# Side-chain replacements in a nanobody against a Rhizobium/Agrobacterium response regulator

Target, a response regulator (possibly a single domain of it): MEKLRILLAEDEPLISIFFAELLVEMGYEVCAIEVTEDAAVEAATRLKPDLLIVDRHLKQGSGIVAVARILKEGPVSYIFMTGDRLVREEVPANAIILQKPFLDADVDQAIHAAMQAAGRPF

Starting nanobody: QVQLVESGGGLVQVGGSLRLSCVVSGSSLNALSIGWYRQAPGKRREMVADILSSGYAIYAGSVKGRFTISRDNAKKTSYLQMNNVKPEDTGVYYCRLLDGGLYWGQGTQVTVSS

Predicted starting complex, target first:
Amino acid sequence: MEKLRILLAEDEPLISIFFAELLVEMGYEVCAIEVTEDAAVEAATRLKPDLLIVDRHLKQGSGIVAVARILKEGPVSYIFMTGDRLVREEVPANAIILQKPFLDADVDQAIHAAMQAAGRPF
Amino acid sequence: QVQLVESGGGLVQVGGSLRLSCVVSGSSLNALSIGWYRQAPGKRREMVADILSSGYAIYAGSVKGRFTISRDNAKKTSYLQMNNVKPEDTGVYYCRLLDGGLYWGQGTQVTVSS
Repeated sequence: MEKLRILLAEDEPLISIFFAELLVEMGYEVCAIEVTEDAAVEAATRLKPDLLIVDRHLKQGSGIVAVARILKEGPVSYIFMTGDRLVREEVPANAIILQKPFLDADVDQAIHAAMQAAGRPF
Repeated sequence: QVQLVESGGGLVQVGGSLRLSCVVSGSSLNALSIGWYRQAPGKRREMVADILSSGYAIYAGSVKGRFTISRDNAKKTSYLQMNNVKPEDTGVYYCRLLDGGLYWGQGTQVTVSS
């Protein structure tokens, strides 16, 4: 069985480590952890992940812009994370949002929704 | 096959220093994250420090300013420099590798004596 390969972009290292460990325990593979917009785009181009989980804010840039740049090179499923009130105008209308703090079940539901919207089963 | 071997534990006096090492085999030290955790008797394992492949290091509040995590990619080794140790630093210290999967070492005992 092939594990879903996830690129995680998060500029808060404690959050990124916690979340990556959670994803691995849930049976997913984390293939990259990046903290900047440019690094996330470079890693996605090189590694071609199945799913992007990206914080709205990154250390030197925006997760929203990172996803937009990655999508120009081909379709990929994605989830935005946010700790603040969501501003829907900043993201596609049907984008999957994972609001911090979240439960394990919220993470799993978001992943399934993101993959179903892209038409990519696990 | 990924294996982690910790070393450098032992007895150290309050206020002293100790350096722990974690040697990784079967994977490169370009892993996503390598970290140090500790477990005191009767307590849950807790994060002490972690370092991402990007070089970003994080620390638990209780060790910030006293401990330093680093890594040497050529030696496939992570180090935890423990300075100004306190009795509450006593415990088994585990190395943890995040490299697509999650791997743990067997641990090394650190005992802080007054």

The site combined a target helix carrying Pro13, Leu14, Ile17, Ala20, Glu21 and Val24 with a loop and strand running from Tyr28 to Val35, plus nearby Lys59. It was largely nonpolar, with Glu21 a prominent charge on the helix. Numbering is sequential along each chain and follows no antibody scheme.

Every structure and binding outcome here was computed, and none was measured. Each step modified the best design so far, called the current lead, and was compared with it.

## Step 1: Leu102Phe

Leu102, in the nanobody's CDR3, rested against target Glu21. The Leu102Phe variant was predicted to bind better and became the current lead. The phenylalanine kept that contact and also reached target Ala20 and Val24, so its broad ring probably buried more of the helix's nonpolar surface.

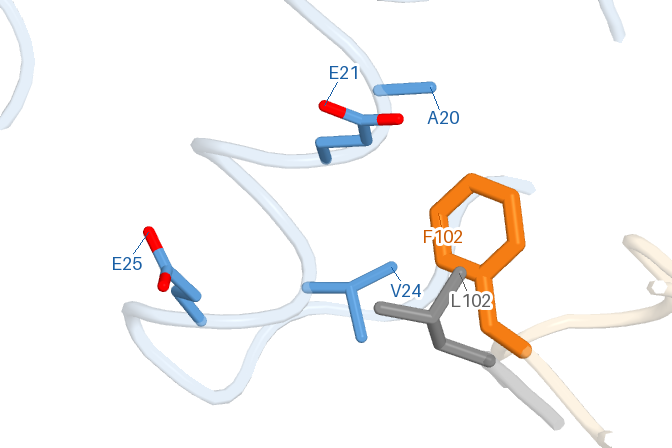
Leu102Phe beside target Ala20, Glu21, Val24 and Glu25, with the old side chain gray, the new one orange and target residues blue. Here and below, any dashes link polar atoms that lie close in one sampled model; some don't hold up in repeat predictions, and the text doesn't count them.

## Step 2: Asn30Thr

Asn30 in CDR1 made a hydrogen bond to the backbone of target Cys31. With Asn30Thr, the target was expected to be held more weakly, so the lead stayed. The variant could not be placed reliably; threonine may have been too short to make the same bond.

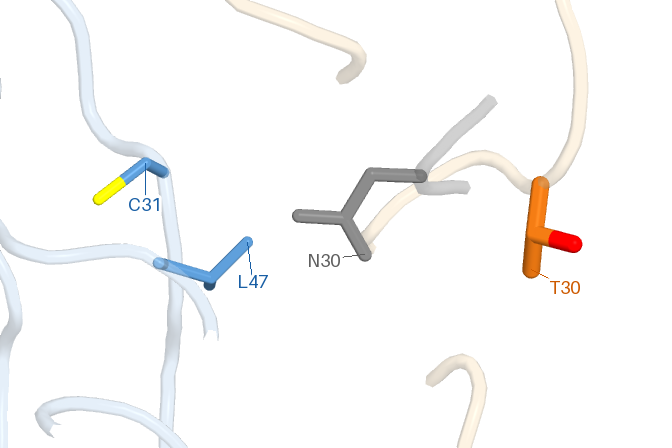
Asn30Thr with target Cys31 and Leu47.

## Step 3: Ile58Lys and Leu98Trp

Ile58 in CDR2 lay against target Pro13 and Leu14, while Leu98 in CDR3 grazed target Ala20 and Ile33. For predicted binding, the pair was very harmful and was dropped. No dependable complex emerged. A charge on a nonpolar patch or an oversized ring could each explain this, but neither was tested alone.

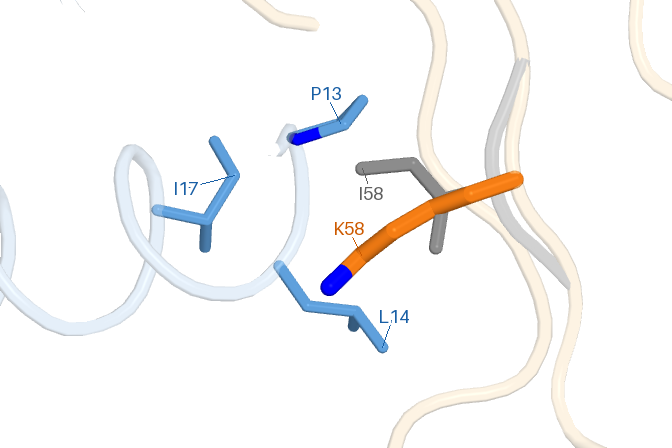
Ile58Lys near target Pro13, Leu14 and Ile17, with the variant laid onto the earlier design's pose.

## Step 4: Leu52Glu

Leu52 in CDR2 covered target Pro13 and Ile17. In the modelling, Leu52Glu performed far worse than the current lead and was discarded. Its placement was uncertain, plausibly because a carboxylate gives up water there without finding a polar partner.

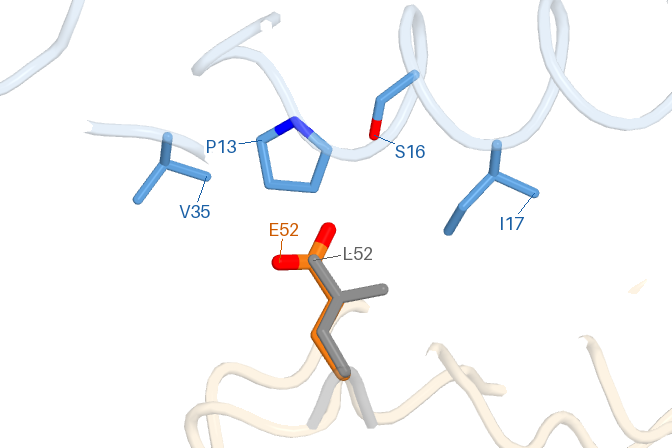
Leu52Glu with target Pro13, Ser16, Ile17 and Val35.

## Step 5: Tyr56Phe

Tyr56 in CDR2 touched target Pro13. Binding-wise, Tyr56Phe was computed to be essentially unchanged, and the lead kept tyrosine. The phenylalanine met target Pro13, Val35 and Lys59, and the even result suggested that the hydroxyl contributed little.

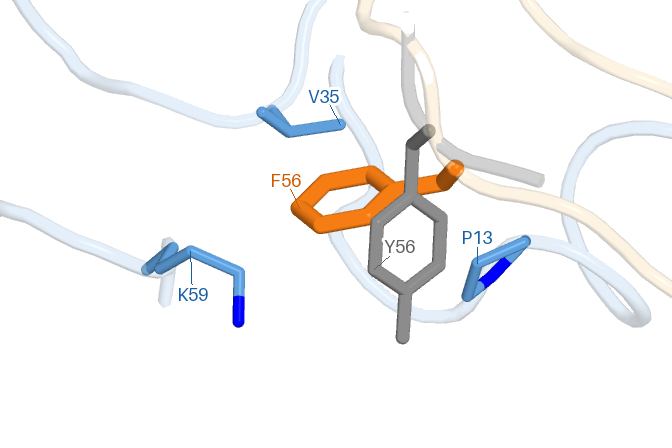
Tyr56Phe with target Pro13, Val35 and Lys59.

## Step 6: Leu32Met

The nanobody's Leu32, in CDR1, sat against target Val30, Cys31 and Ala32. The Leu32Met variant was predicted to bind worse and was not kept. It had no trustworthy pose. Methionine is also nonpolar, so its longer, more flexible shape may have been the problem.

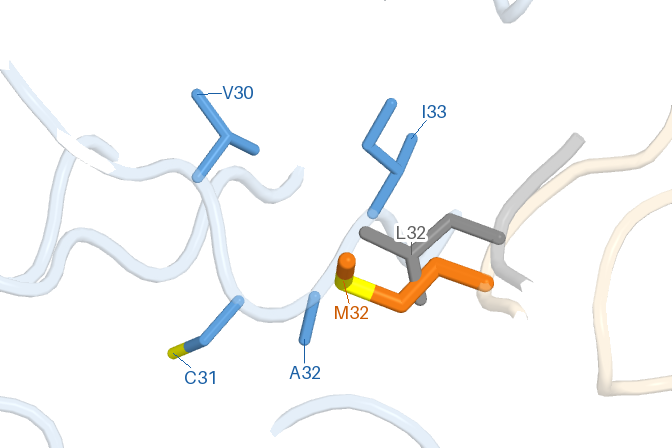
Leu32Met with target Val30, Cys31, Ala32 and Ile33.

## Step 7: Asn30Asp

The nanobody's Asn30 still bonded to the backbone of target Cys31. With Asn30Asp, the modelled hold on the target was weaker, and asparagine stayed. Aspartate made no consistent target contact. It matches asparagine in size but lacks the amide hydrogen-bond donor, so, as with threonine, losing that bond may have mattered.

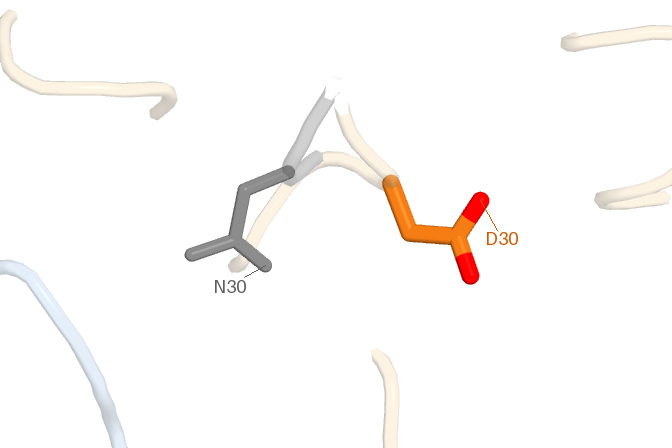
Asn30Asp, with the old binder laid onto the new pose and no target residue close enough to draw.

## Step 8: Leu32Pro

This step returned to the nanobody's Leu32, next to target Val30, Cys31 and Ala32. For predicted binding, Leu32Pro was highly beneficial, and it became the current lead.

Proline lay along target Cys31, Ala32 and Ile33. Elsewhere, nanobody Leu52 gained contact with target Ile33 and nanobody Leu98 with target Val30, while the hydrogen bond from Asn30 disappeared. Proline is compact and restricts the backbone, so unlike methionine it may have set CDR1 in a shape that let neighbouring loops settle closer. The Asn30 bond was apparently dispensable in this arrangement.

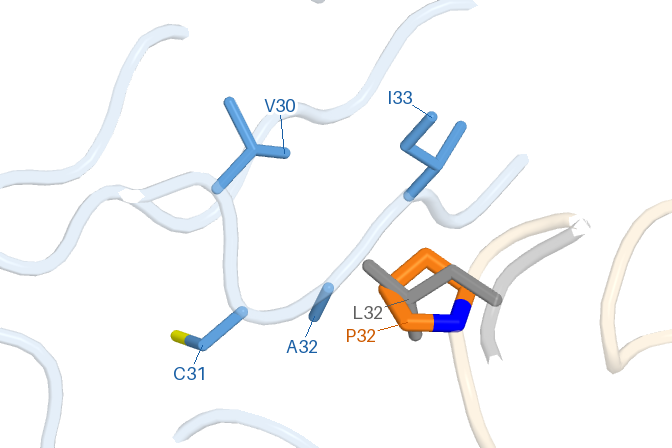
Leu32Pro with target Val30, Cys31, Ala32 and Ile33.

## Step 9: Asp50Thr

Asp50 in CDR2 touched target Ile17, and in the starting design it had also been near the like charge of target Glu21. The Asp50Thr variant performed far worse than the current lead in the prediction and was rejected. No convincing pose was found. Removing an acid there might have looked helpful, and the contacts did not explain the loss.

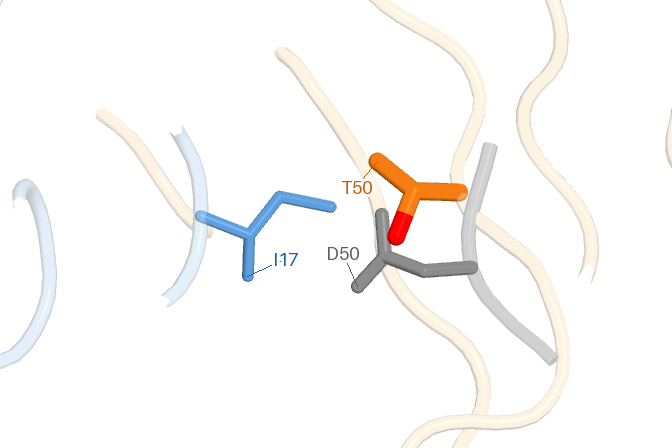
Asp50Thr with target Ile17.

## Step 10: Leu52Gly and Gly100Pro

Nanobody Leu52 now spanned target Pro13, Ile17 and Ile33, and Gly100 in CDR3 shared a backbone-to-backbone hydrogen bond with target Val30. Predicted binding was severely impaired, so neither replacement was kept. The complex could not be modelled with confidence. Glycine removes a nonpolar side chain, while proline lacks a backbone NH and limits loop geometry; either could have been responsible.

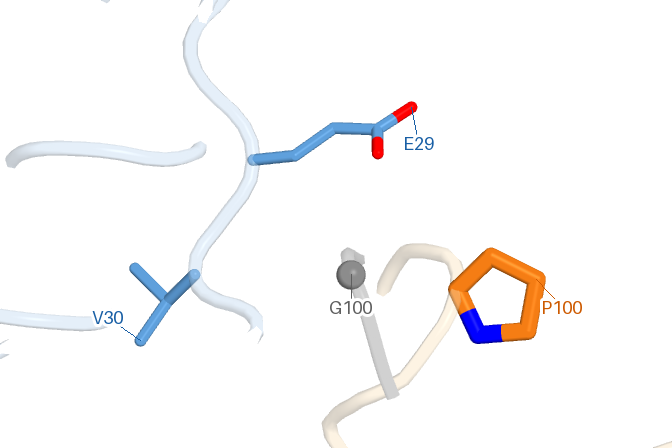
Gly100Pro near target Glu29 and Val30, with the variant laid onto the earlier design's pose.

## Step 11: Asp50Thr and Tyr56Gln

In CDR2, Asp50 contacted target Ile17, and Tyr56 leaned on target Pro13 and Lys59. The double variant was predicted to bind far worse and was set aside. It had no reliable placement. Asp50Thr alone had already caused a large drop, so this said little about glutamine at position 56.

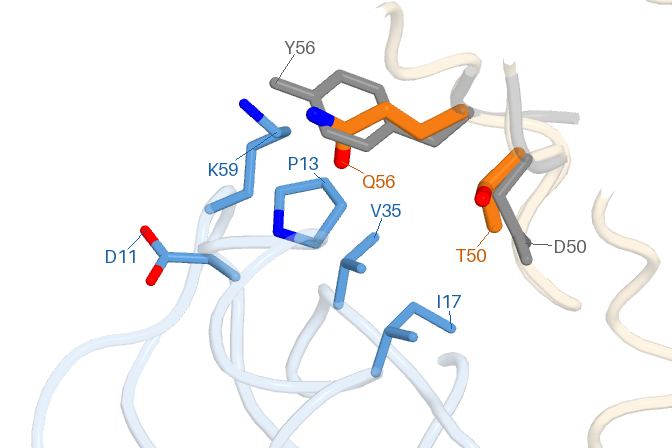
Tyr56Gln and Asp50Thr near target Asp11, Pro13, Ile17, Val35 and Lys59, with the variant laid onto the earlier design's pose.

## Step 12: Ala31Ser

The nanobody's Ala31, in CDR1, had no persistent contact with the target. With Ala31Ser, the target was expected to be held more weakly, and the lead stood. Serine made no lasting contact either, so any effect was presumably indirect, perhaps through loop shape.

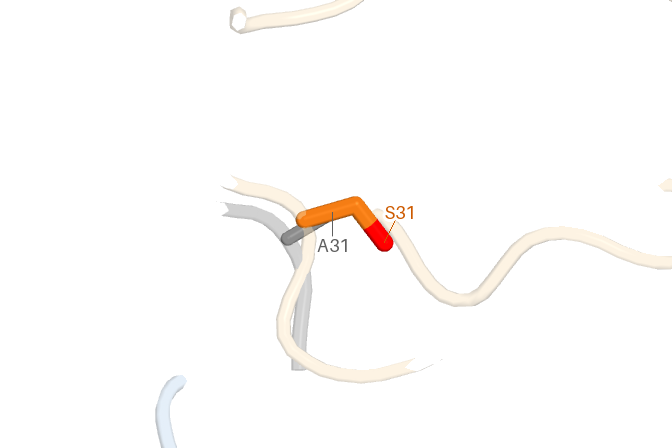
Ala31Ser, with no target residue close enough to draw.

## Step 13: Arg96Lys

Arg96 in CDR3 formed a salt bridge with target Glu21. For computed binding, Arg96Lys was very harmful, and arginine was retained.

Lysine kept the salt bridge, and nanobody Met47 gained contact with target Leu14. However, nanobody Pro32 lost target Ile33, and Gly100 lost its backbone bond to target Val30. Charge alone was evidently insufficient: arginine's reach and flat guanidinium group may have held the nanobody where those other contacts could form.

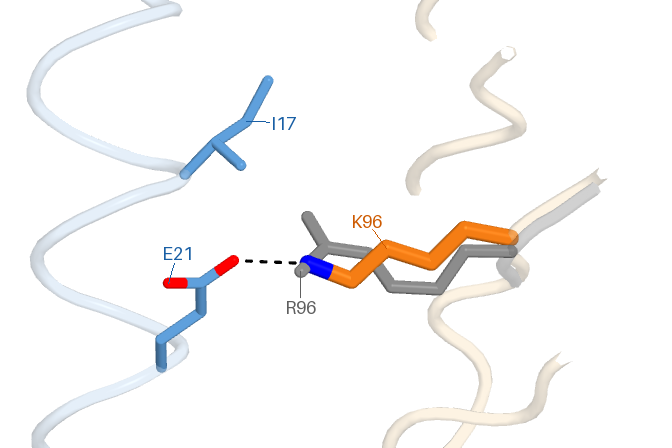
Arg96Lys with target Ile17 and Glu21.

## Step 14: Pro32Met and Phe102Val

Nanobody Pro32 lay along target Cys31, Ala32 and Ile33, and Phe102 covered target Ala20, Glu21 and Val24. In the modelling, this variant performed far worse than the current lead and was dropped. Its pose was unresolved. Both residues behind the earlier gains had been removed together, so the loss could not be divided between them.

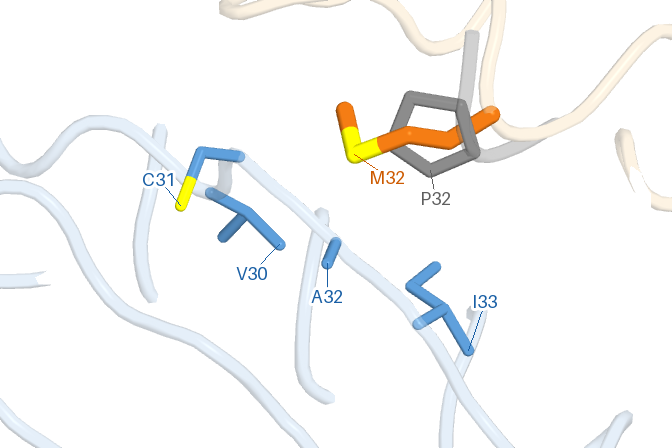
Pro32Met with target Val30, Cys31, Ala32 and Ile33.

## Step 15: Leu52Phe

Nanobody Leu52 bridged target Pro13, Ile17 and Ile33. Binding-wise, Leu52Phe was predicted to be impaired, so leucine stayed. The ring kept all three contacts and added target Val35, showing that touching more need not help. Together with the glutamate result, this suggested a space that suits a nonpolar side chain of moderate size.

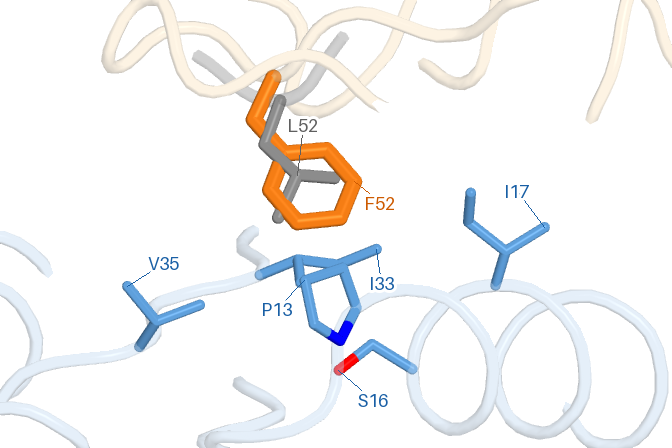
Leu52Phe with target Pro13, Ser16, Ile17, Ile33 and Val35.

## Step 16: Asp50Val

The nanobody's Asp50 still sat against target Ile17. The Asp50Val variant was predicted to bind far worse and was discarded. It gave no credible pose, although valine might seem a natural partner for isoleucine. Threonine and valine are both neutral and beta-branched, so either aspartate's charge or its shape may have supported the nanobody's own structure.

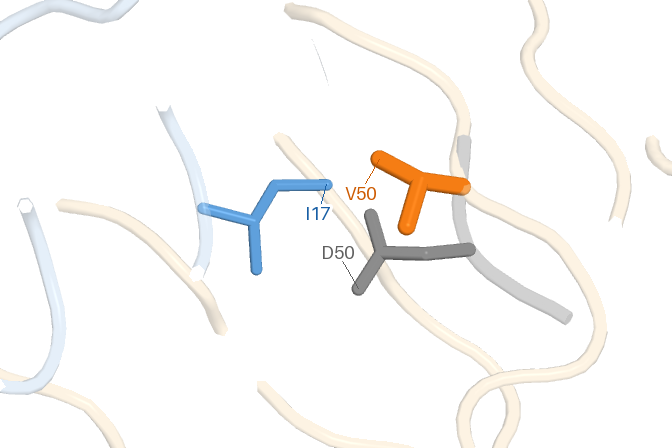
Asp50Val with target Ile17.

## Step 17: Ser33Ala and Gly101Thr

Ser33 in CDR1 only brushed target Ile17, as Gly101 in CDR3 did target Val24. With both replacements, the target was expected to be held more tightly, and the variant became the current lead. Both contacts remained marginal and did not account for the gain. A change in loop conformation was possible, but neither replacement could be credited alone.

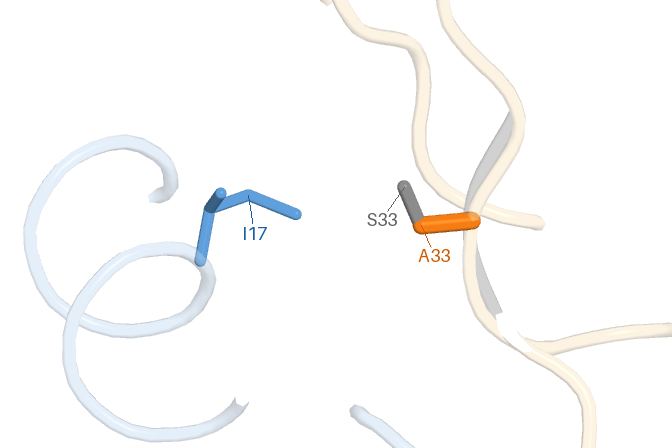
Ser33Ala with target Ile17.

## The resulting design

The best design carried Leu32Pro, Ser33Ala, Gly101Thr and Leu102Phe. It was predicted to bind far better than the starting nanobody, with a confidently modelled interface.

Final nanobody: QVQLVESGGGLVQVGGSLRLSCVVSGSSLNAPAIGWYRQAPGKRREMVADILSSGYAIYAGSVKGRFTISRDNAKKTSYLQMNNVKPEDTGVYYCRLLDGTFYWGQGTQVTVSS

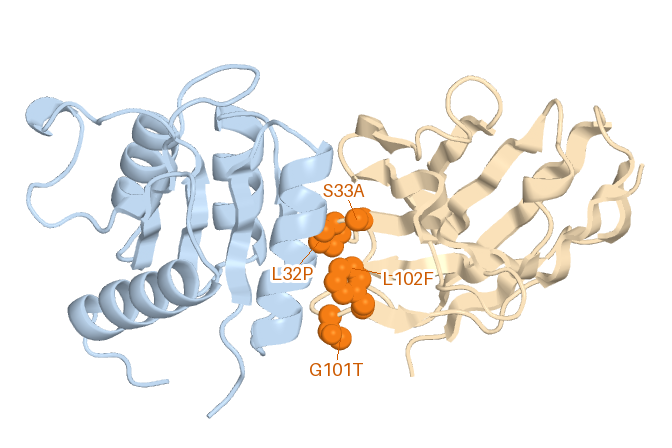
The whole final complex, with the target pale blue, the nanobody pale orange and side chains that differ from the start as orange spheres.

## What this target wants from a binder

On the target helix, the predictions favored binder Phe102 across Ala20, Glu21 and Val24, and binder Arg96 paired with Glu21, where lysine was a poor substitute. Over target Pro13, Leu14 and Ile17, the best model used the medium-sized aliphatic side chains of binder Leu52 and Ile58. Binder Asp50 was preferred for reasons that remained unclear, while position 56 accepted tyrosine or phenylalanine.

Along target Val30 to Ile33, the predictions favored a compact, rigid proline at binder position 32. Binder Leu98 and the backbone of Gly100 both engaged target Val30, though neither was varied alone. Binder Ala33 and Thr101 were favored as a pair.

The predictions argued against an acid or a bulky ring at binder position 52, threonine or valine at 50, methionine at 32 and serine at 31. Threonine and aspartate at 30 were also disfavored, although both were tested only before Pro32 was introduced.